User: How does a small helical binder grip a site made largely of loops and crowded with arginine and lysine, whose long greasy stems end in positive charges? The target is a YlxR family protein from the Terrabacteria group.

Target: MTRKKHKPQRTCIVCRETQDKRALIRVVRTPEGRIIIDPTGKANGRGAYLCHQQSCWQKGLQKKLLANALKITPSAEDVVALQEYLDTKLAEV

Starting minibinder: PSYEEKFFRYLALVAREYLKTNDFDKAMNKVYDYYMSSGIPYDKYSSEELEKMFEERVEELANQ

Structure prediction before any mutation:
């Protein structure tokens, strides 16, 4: 067999579609317990991926899917930041 | 064994599991969870470096 090169994909926690990691948005729980949006993939911690679709983000925030995936309840400050991202950056996608 | 030796042994365990299940998100979150509780400083390896280390281990095992 020829040498195998792995290029694994990521799965949206809401719609469960599997895509290249660059087609999804990574949200991470940092070691300090913050939840941040990580577009570069450099932030340390447990991660969850979401589509660029506003509906996926709404469901992820409303149904605690993101909190369950990251195994932490978001702080009020982090919820506000995630909601602002949803309302402003994802409005037309 | 040292904290890093234990971590690298765990990487191999998770890589073998991943080769059977093909569930990368589950596997990588096991790696993140272990790393965060391992005793290794949080800032020694970035998430990107941990993913690369895991992927390299998967490639090594897949090519045996």
């Amino acid at each position: 067999m020829t040498r195998k090169k792995h290029k694994p994909q990521r799965t949206c926690i809401v719609c469960r579609e599997t895509q290249d990691k660059r087609a999804l948005i990574r949200v991470v729980r940092t070691p300090e317990g913050r939840i941040i949006i990580d577009p570069t993939g450099k932030a340390n911690g447990r991660g969850a991926y979401l589509c660029h679709q506003q509906s996926c983000w709404q469901k992820g925030l409303q149904k605690k899917l993101l909190a369950n995936a990251l195994k932490i309840t978001p702080s009020a400050e982090d919820v506000v930041a995630l909601q602002e991202y949803l309302d402003t950056k994802l409005a037309e996608v | 064994p040292s904290y890093e030796e234990k971590f690298f042994r765990y990487l191999a365990l998770v890589a073998r599991e991943y080769l059977k299940t093909n569930d990368f998100d589950k596997a990588m979150n096991k790696v993140y969870d272990y790393y965060m509780s391992s005793g290794i400083p949080y800032d020694k390896y970035s998430s990107e470096e941990l993913e690369k280390m895991f992927e390299e281990r998967v490639e090594e095992l897949a090519n045996q």

Expert: It has to repay the cost of stripping water from that surface. The structures here are predictions, and each verdict on binding is computed from them rather than measured.

User: Binder Asp25 touches target Arg10 and Thr11, Ser46 grazes target Lys42 and Asn44, and Ser47 hydrogen-bonds to target Arg26 and Asn44. Does combining Asp25 to Trp, Ser46 to Thr and Ser47 to Asp undermine binding?

Expert: Yes, predicted binding falls sharply, so the starting design stays. No reliable pose emerges, and the blame cannot be divided.

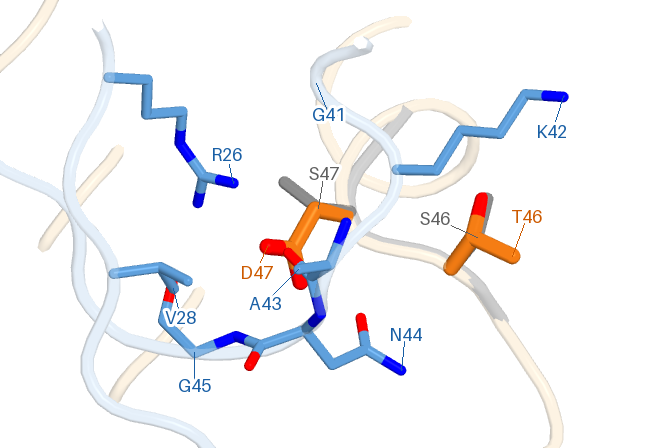
Ser47 to Asp and Ser46 to Thr are overlaid on the earlier pose near target Arg26 and Asn44, with old side chains gray, new ones orange and target residues blue. Here and below, any dashes link polar atoms that lie close in one sampled model; the text counts only contacts that most of the models share.

User: In helix 2, Asn29 meets target Arg46 and Gly47, while Met36 rests on target Pro31 and Asn44. What verdict would you give Asn29 to Tyr with Met36 to Asn?

Expert: Strongly unfavourable in the prediction, so neither is kept. The mutant cannot be placed confidently; crowding or lost packing could be responsible.

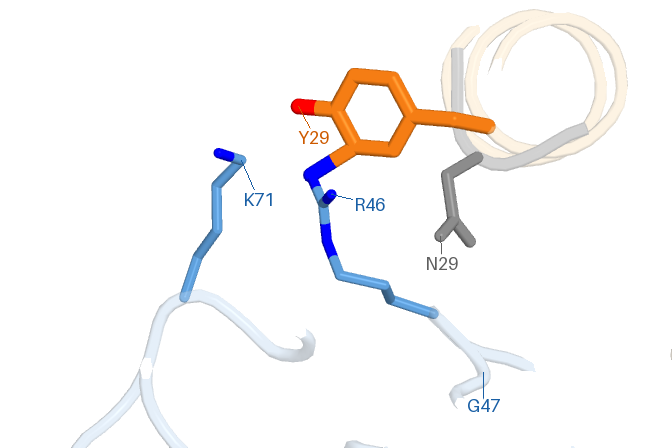
Asn29 to Tyr appears beside target Arg46 and Gly47.

User: Phe24, in helix 2, lies against target Pro8 and Arg10. With only Phe24 to Glu, how would affinity compare?

Expert: Predicted affinity is higher, making this the running best. Glu24 hydrogen-bonds to target His6 and the Gln9 backbone while still touching Pro8. A carboxylate probably suits these polar groups better than a phenyl ring.

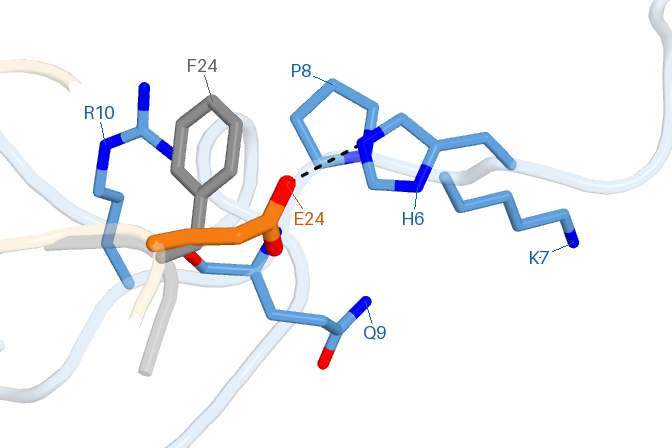
Phe24 to Glu is shown along target His6 through Arg10.

User: Ala62, in helix 3, has no steady partner. Say what Ala62 to Leu does to the interaction.

Expert: Nothing notable; the modelled interaction holds, and the running best is unchanged. Leu62 reaches target Arg3, as do binder Tyr18 and Glu59, but contacts so near the chain's end may be worth little.

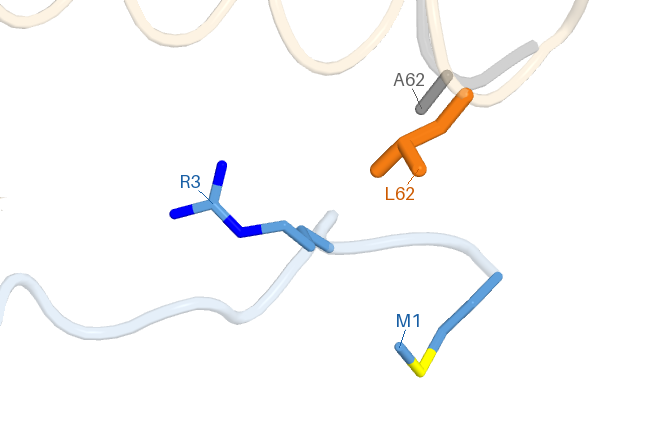
Ala62 to Leu sits near target Met1 and Arg3.

User: Asn29 touches target Arg46 and hydrogen-bonds to the Gly47 backbone. Does Asn29 to Glu undermine the running best?

Expert: Yes, computed binding weakens, so Asn29 stays. Glu29 forms a salt bridge with target Arg46, but binder Met36 and Tyr45 lose contacts with target Asn44. The longer side chain may shift that loop.

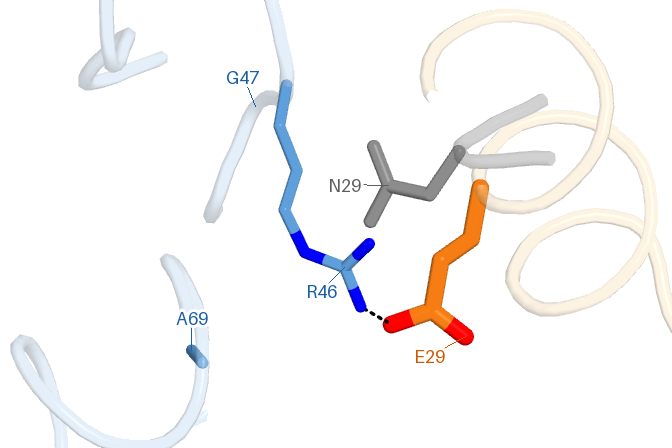
Asn29 to Glu is drawn with target Arg46 and Gly47.

User: Tyr3 and Ala62 lack steady contacts, and Glu55 in helix 3 only brushes target Arg3, His6 and Pro8. What is your verdict on Tyr3 to Glu, Glu55 to Ile and Ala62 to Leu together?

Expert: Favourable; predicted binding rises, and all three carry forward. Ile55 nestles against target His6 and Pro8, Leu62 meets target Lys4, and Glu3 has no steady partner. Nonpolar packing by Ile55 is a plausible contributor, though no mutant isolates it.

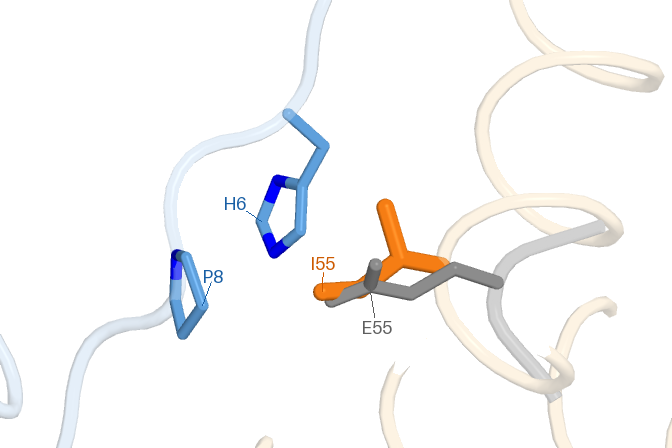
Glu55 to Ile appears with target His6 and Pro8.

User: Asp33, in helix 2, forms a salt bridge with target Arg46, and loop residue Ser46 skims target Lys42 and Asn44. Imagine Asp33 to Trp plus Ser46 to Glu. How would affinity compare?

Expert: It is expected to be far lower, and both are dropped. No dependable pose remains. Losing the bridge is a likely cause, but either substitution could contribute.

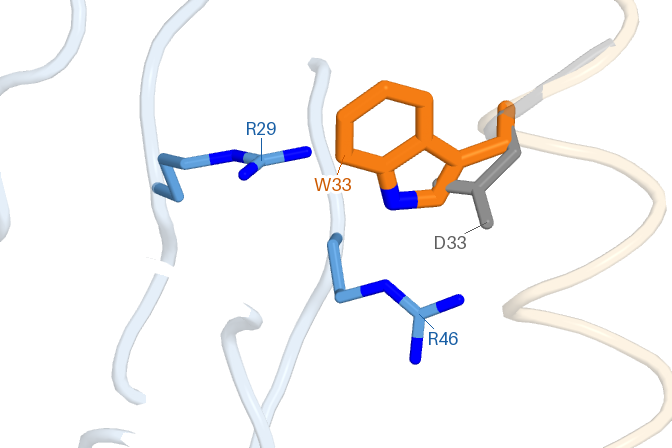
Asp33 to Trp is overlaid on the earlier pose near target Arg29 and Arg46.

User: Tyr32 in helix 2 covers target Gly45, and Glu60 in helix 3 hardly reaches target Arg3. What do Tyr32 to Lys and Glu60 to Pro do together?

Expert: They greatly loosen the predicted interaction and are discarded. The pose becomes uncertain. Lysine may be repelled by this basic site, and proline may disrupt the helix.

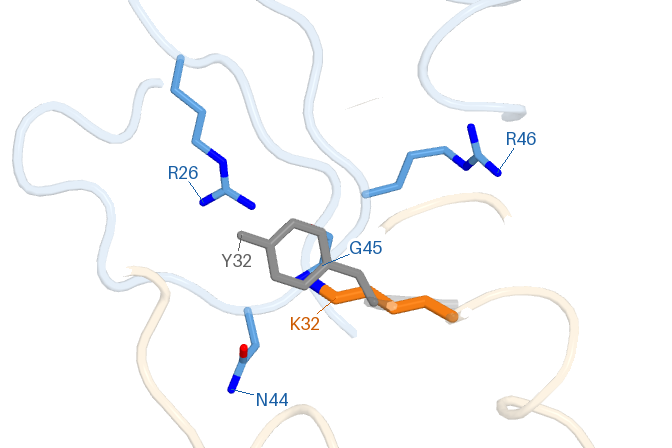
Tyr32 to Lys is laid onto the earlier pose beside target Arg26, Gly45 and Arg46.

User: Asn29 still meets target Arg46 and Gly47, while Asn63, ending helix 3, contacts target Arg3 and Lys4. Does Asn29 to Asp with Asn63 to Gln undermine binding?

Expert: No, it keeps pace in the prediction, without replacing the running best. Asp29 pairs with target Arg46, but Gln63 loses target Lys4, and binder Met36 leaves target Pro31 and Asn44. Gains and losses may cancel.

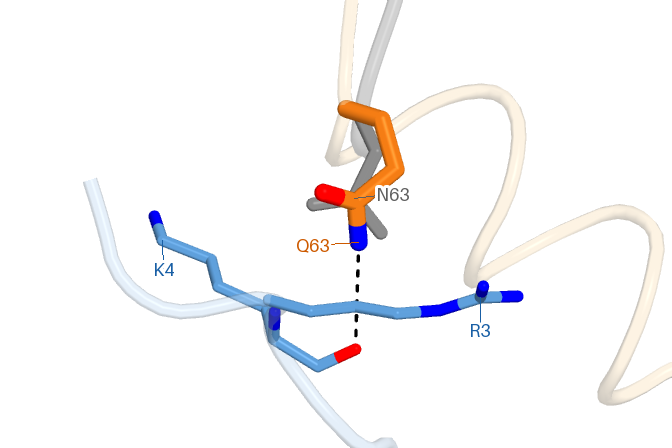
Asn63 to Gln is shown with target Arg3 and Lys4.

User: How would you judge Asp33 to Met alone, replacing the salt-bridge partner of target Arg46?

Expert: Very unfavourable; computed binding drops steeply, and Asp33 stays. No convincing pose is found. This single substitution suggests that the charge pair is an anchor, which a neutral side chain cannot replace.

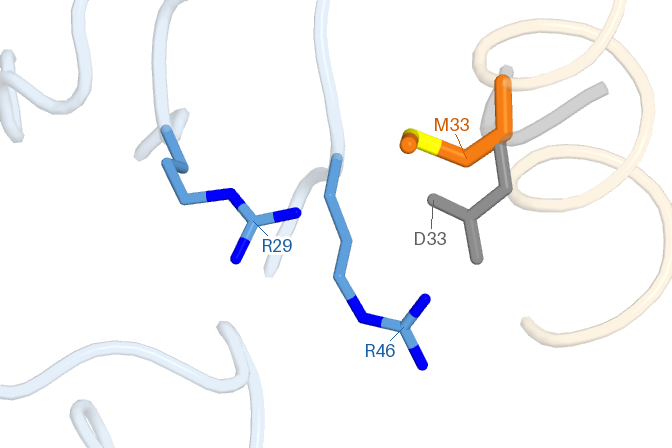
Asp33 to Met appears near target Arg29 and Arg46.

User: Tyr18, in helix 1, leans on target His6 and hydrogen-bonds to it. How would affinity compare after Tyr18 to Leu?

Expert: Modelled affinity is higher, and Leu18 is adopted. It scarcely touches target His6, while binder Ser47 gains a hydrogen bond to the target Gly45 backbone. Other contacts disappear, so the reason is unclear.

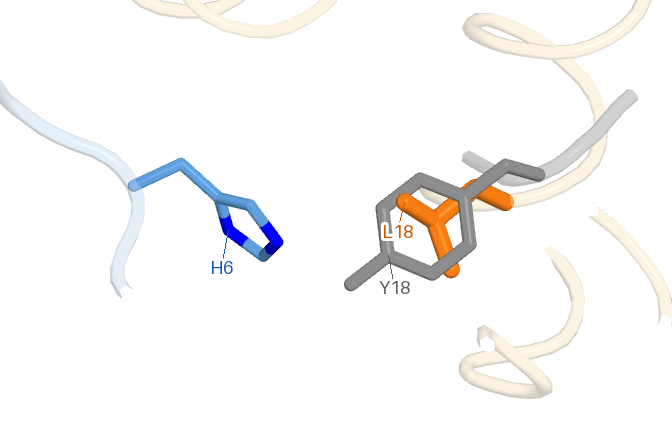
Tyr18 to Leu is drawn beside target His6.

User: Ser47, starting helix 3, sits against target Asn44 and hydrogen-bonds with it and Gly45. Say what Ser47 to Glu does.

Expert: It loosens the predicted interaction, so Ser47 remains. Glu47 gains a salt bridge with target Arg26 but loses the Gly45 backbone bond. A close fit to this loop seems to matter more than added charge.

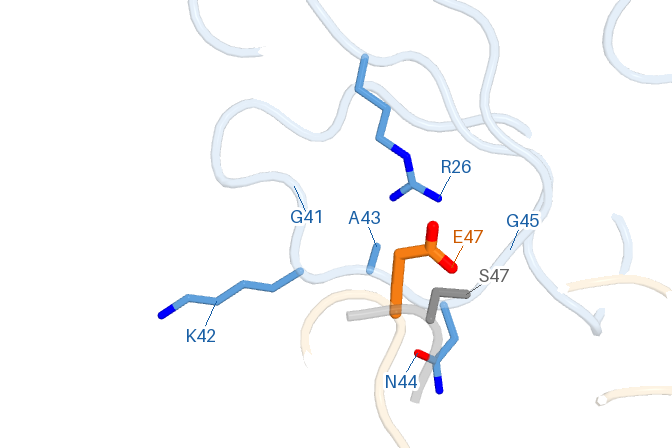
Ser47 to Glu is shown with target Arg26, Asn44 and Gly45.

User: Glu24 engages target His6, Pro8, Gln9 and Arg10; Ser47 holds target Asn44 and Gly45; Leu62 touches target Lys4. Do Glu24 to Phe, Ser47 to Trp and Leu62 to Ala together undermine that?

Expert: Yes, predicted binding is much weaker, and none is kept. Phe24 touches target His6 and Arg10 without polar bonds, Trp47 lies on target Arg26 and Gly45 without the Gly45 hydrogen bond, and Ala62 loses contact. The missing polar bonds probably matter, though the effects are entangled.

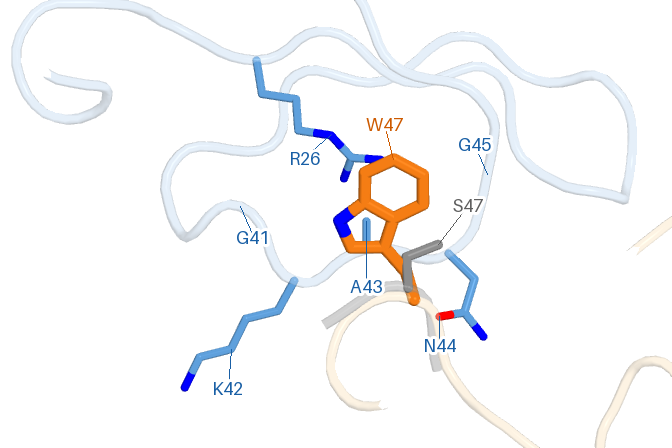
Ser47 to Trp appears among target Arg26, Asn44 and Gly45.

User: Leu18 grazes target His6, and Glu48 in helix 3 rests on target Lys42. What verdict goes to Leu18 to Thr with Glu48 to Phe?

Expert: Favourable; computed binding goes up, giving a new running best. Thr18 has no steady contact, Phe48 lies against target Lys42, and binder Ser47 adds hydrogen bonds to target Ala43 and Asn44. The ring may settle the loop by covering the lysine's stem, but neither substitution is tested alone.

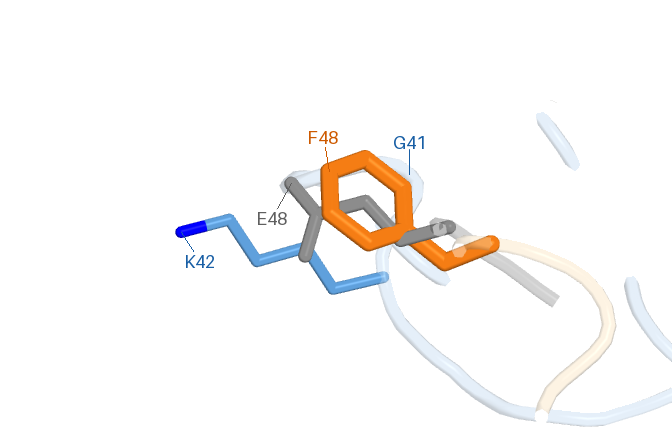
Glu48 to Phe is drawn with target Gly41 and Lys42.

User: Glu51, in helix 3, forms salt bridges with target Arg10 and Lys21. Imagine only Glu51 to Asp. How would affinity compare?

Expert: Predicted affinity is lower, so Glu51 stays. Both bridges survive, but packing against target Lys21 goes, and binder Glu24, Ser46 and Ser47 give up contacts. The shorter acid may pull the binder out of position to reach its partners.

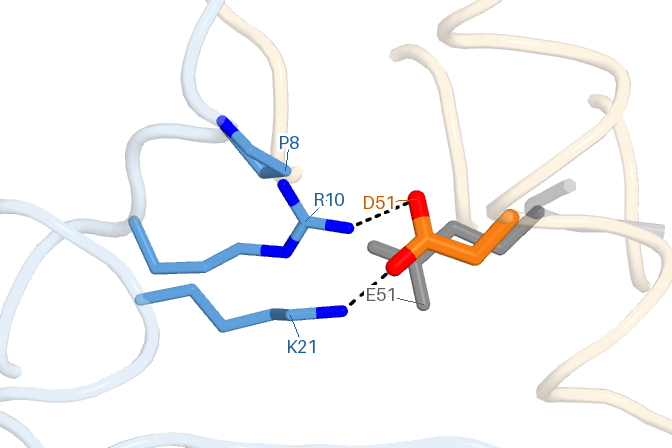
Glu51 to Asp appears with target Pro8, Arg10 and Lys21.

User: Phe48 covers target Lys42, while Asn63 touches target Arg3 and Lys4 and hydrogen-bonds to the latter's backbone. What does Phe48 to Tyr with Asn63 to Glu do?

Expert: It loosens the modelled interaction and is set aside. Tyr48 still meets target Lys42, but Glu63 keeps only target Arg3, and binder Leu62 also loses target Lys4. Releasing that lysine may explain the decline, though the tyrosine could contribute.

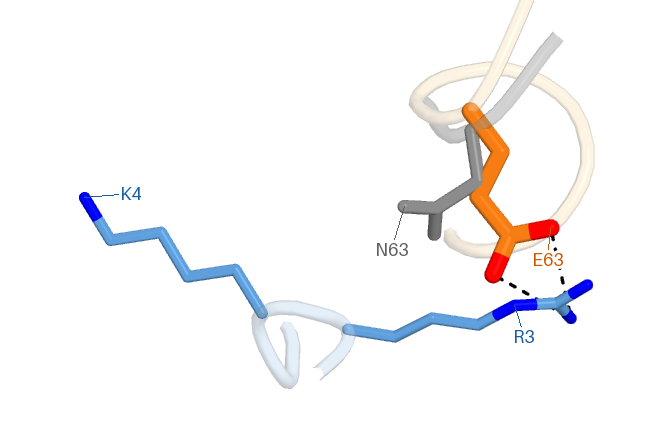
Asn63 to Glu is shown beside target Arg3 and Lys4.

User: Which design is best overall?

Expert: The one carrying Tyr3 to Glu, Tyr18 to Thr, Phe24 to Glu, Glu48 to Phe, Glu55 to Ile and Ala62 to Leu. It is predicted to bind far better than the start, with a confidently modelled interface.

Its sequence: PSEEEKFFRYLALVARETLKTNDEDKAMNKVYDYYMSSGIPYDKYSSFELEKMFIERVEELLNQ

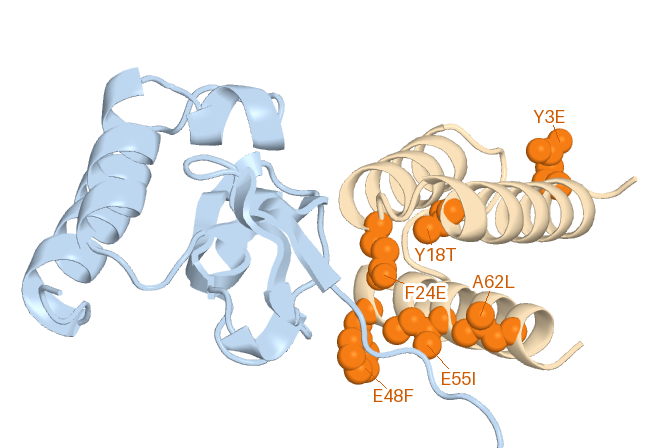
The whole final complex shows the target in pale blue, the binder in pale orange and side chains that differ from the start as orange spheres.

User: What does this target want from a binder?

Expert: The predictions favour precisely placed acids: Glu24 along target His6 to Arg10, Asp25 at target Thr11, Asp33 at target Arg46, and Glu51, with its full reach, at target Arg10 and Lys21. They also favour small polar side chains that bond to the target's backbone, with Ser47 at target Ala43 and Gly45, and Asn63 at target Lys4. Around these, the best model packs Tyr32 on target Gly45, Phe48 on target Lys42, and Ile55, Val58 and Leu62 along the target's N-terminal stretch.

They disfavour removing the acid at binder position 33, shortening it at 51 or enlarging Ser47, and less directly caution against lysine at 32 or proline in helix 3. Extra negative charge is not enough, even on this basic surface: glutamates at 29 and 47 each gain a salt bridge, give up a hydrogen bond to the target's backbone and lower predicted binding.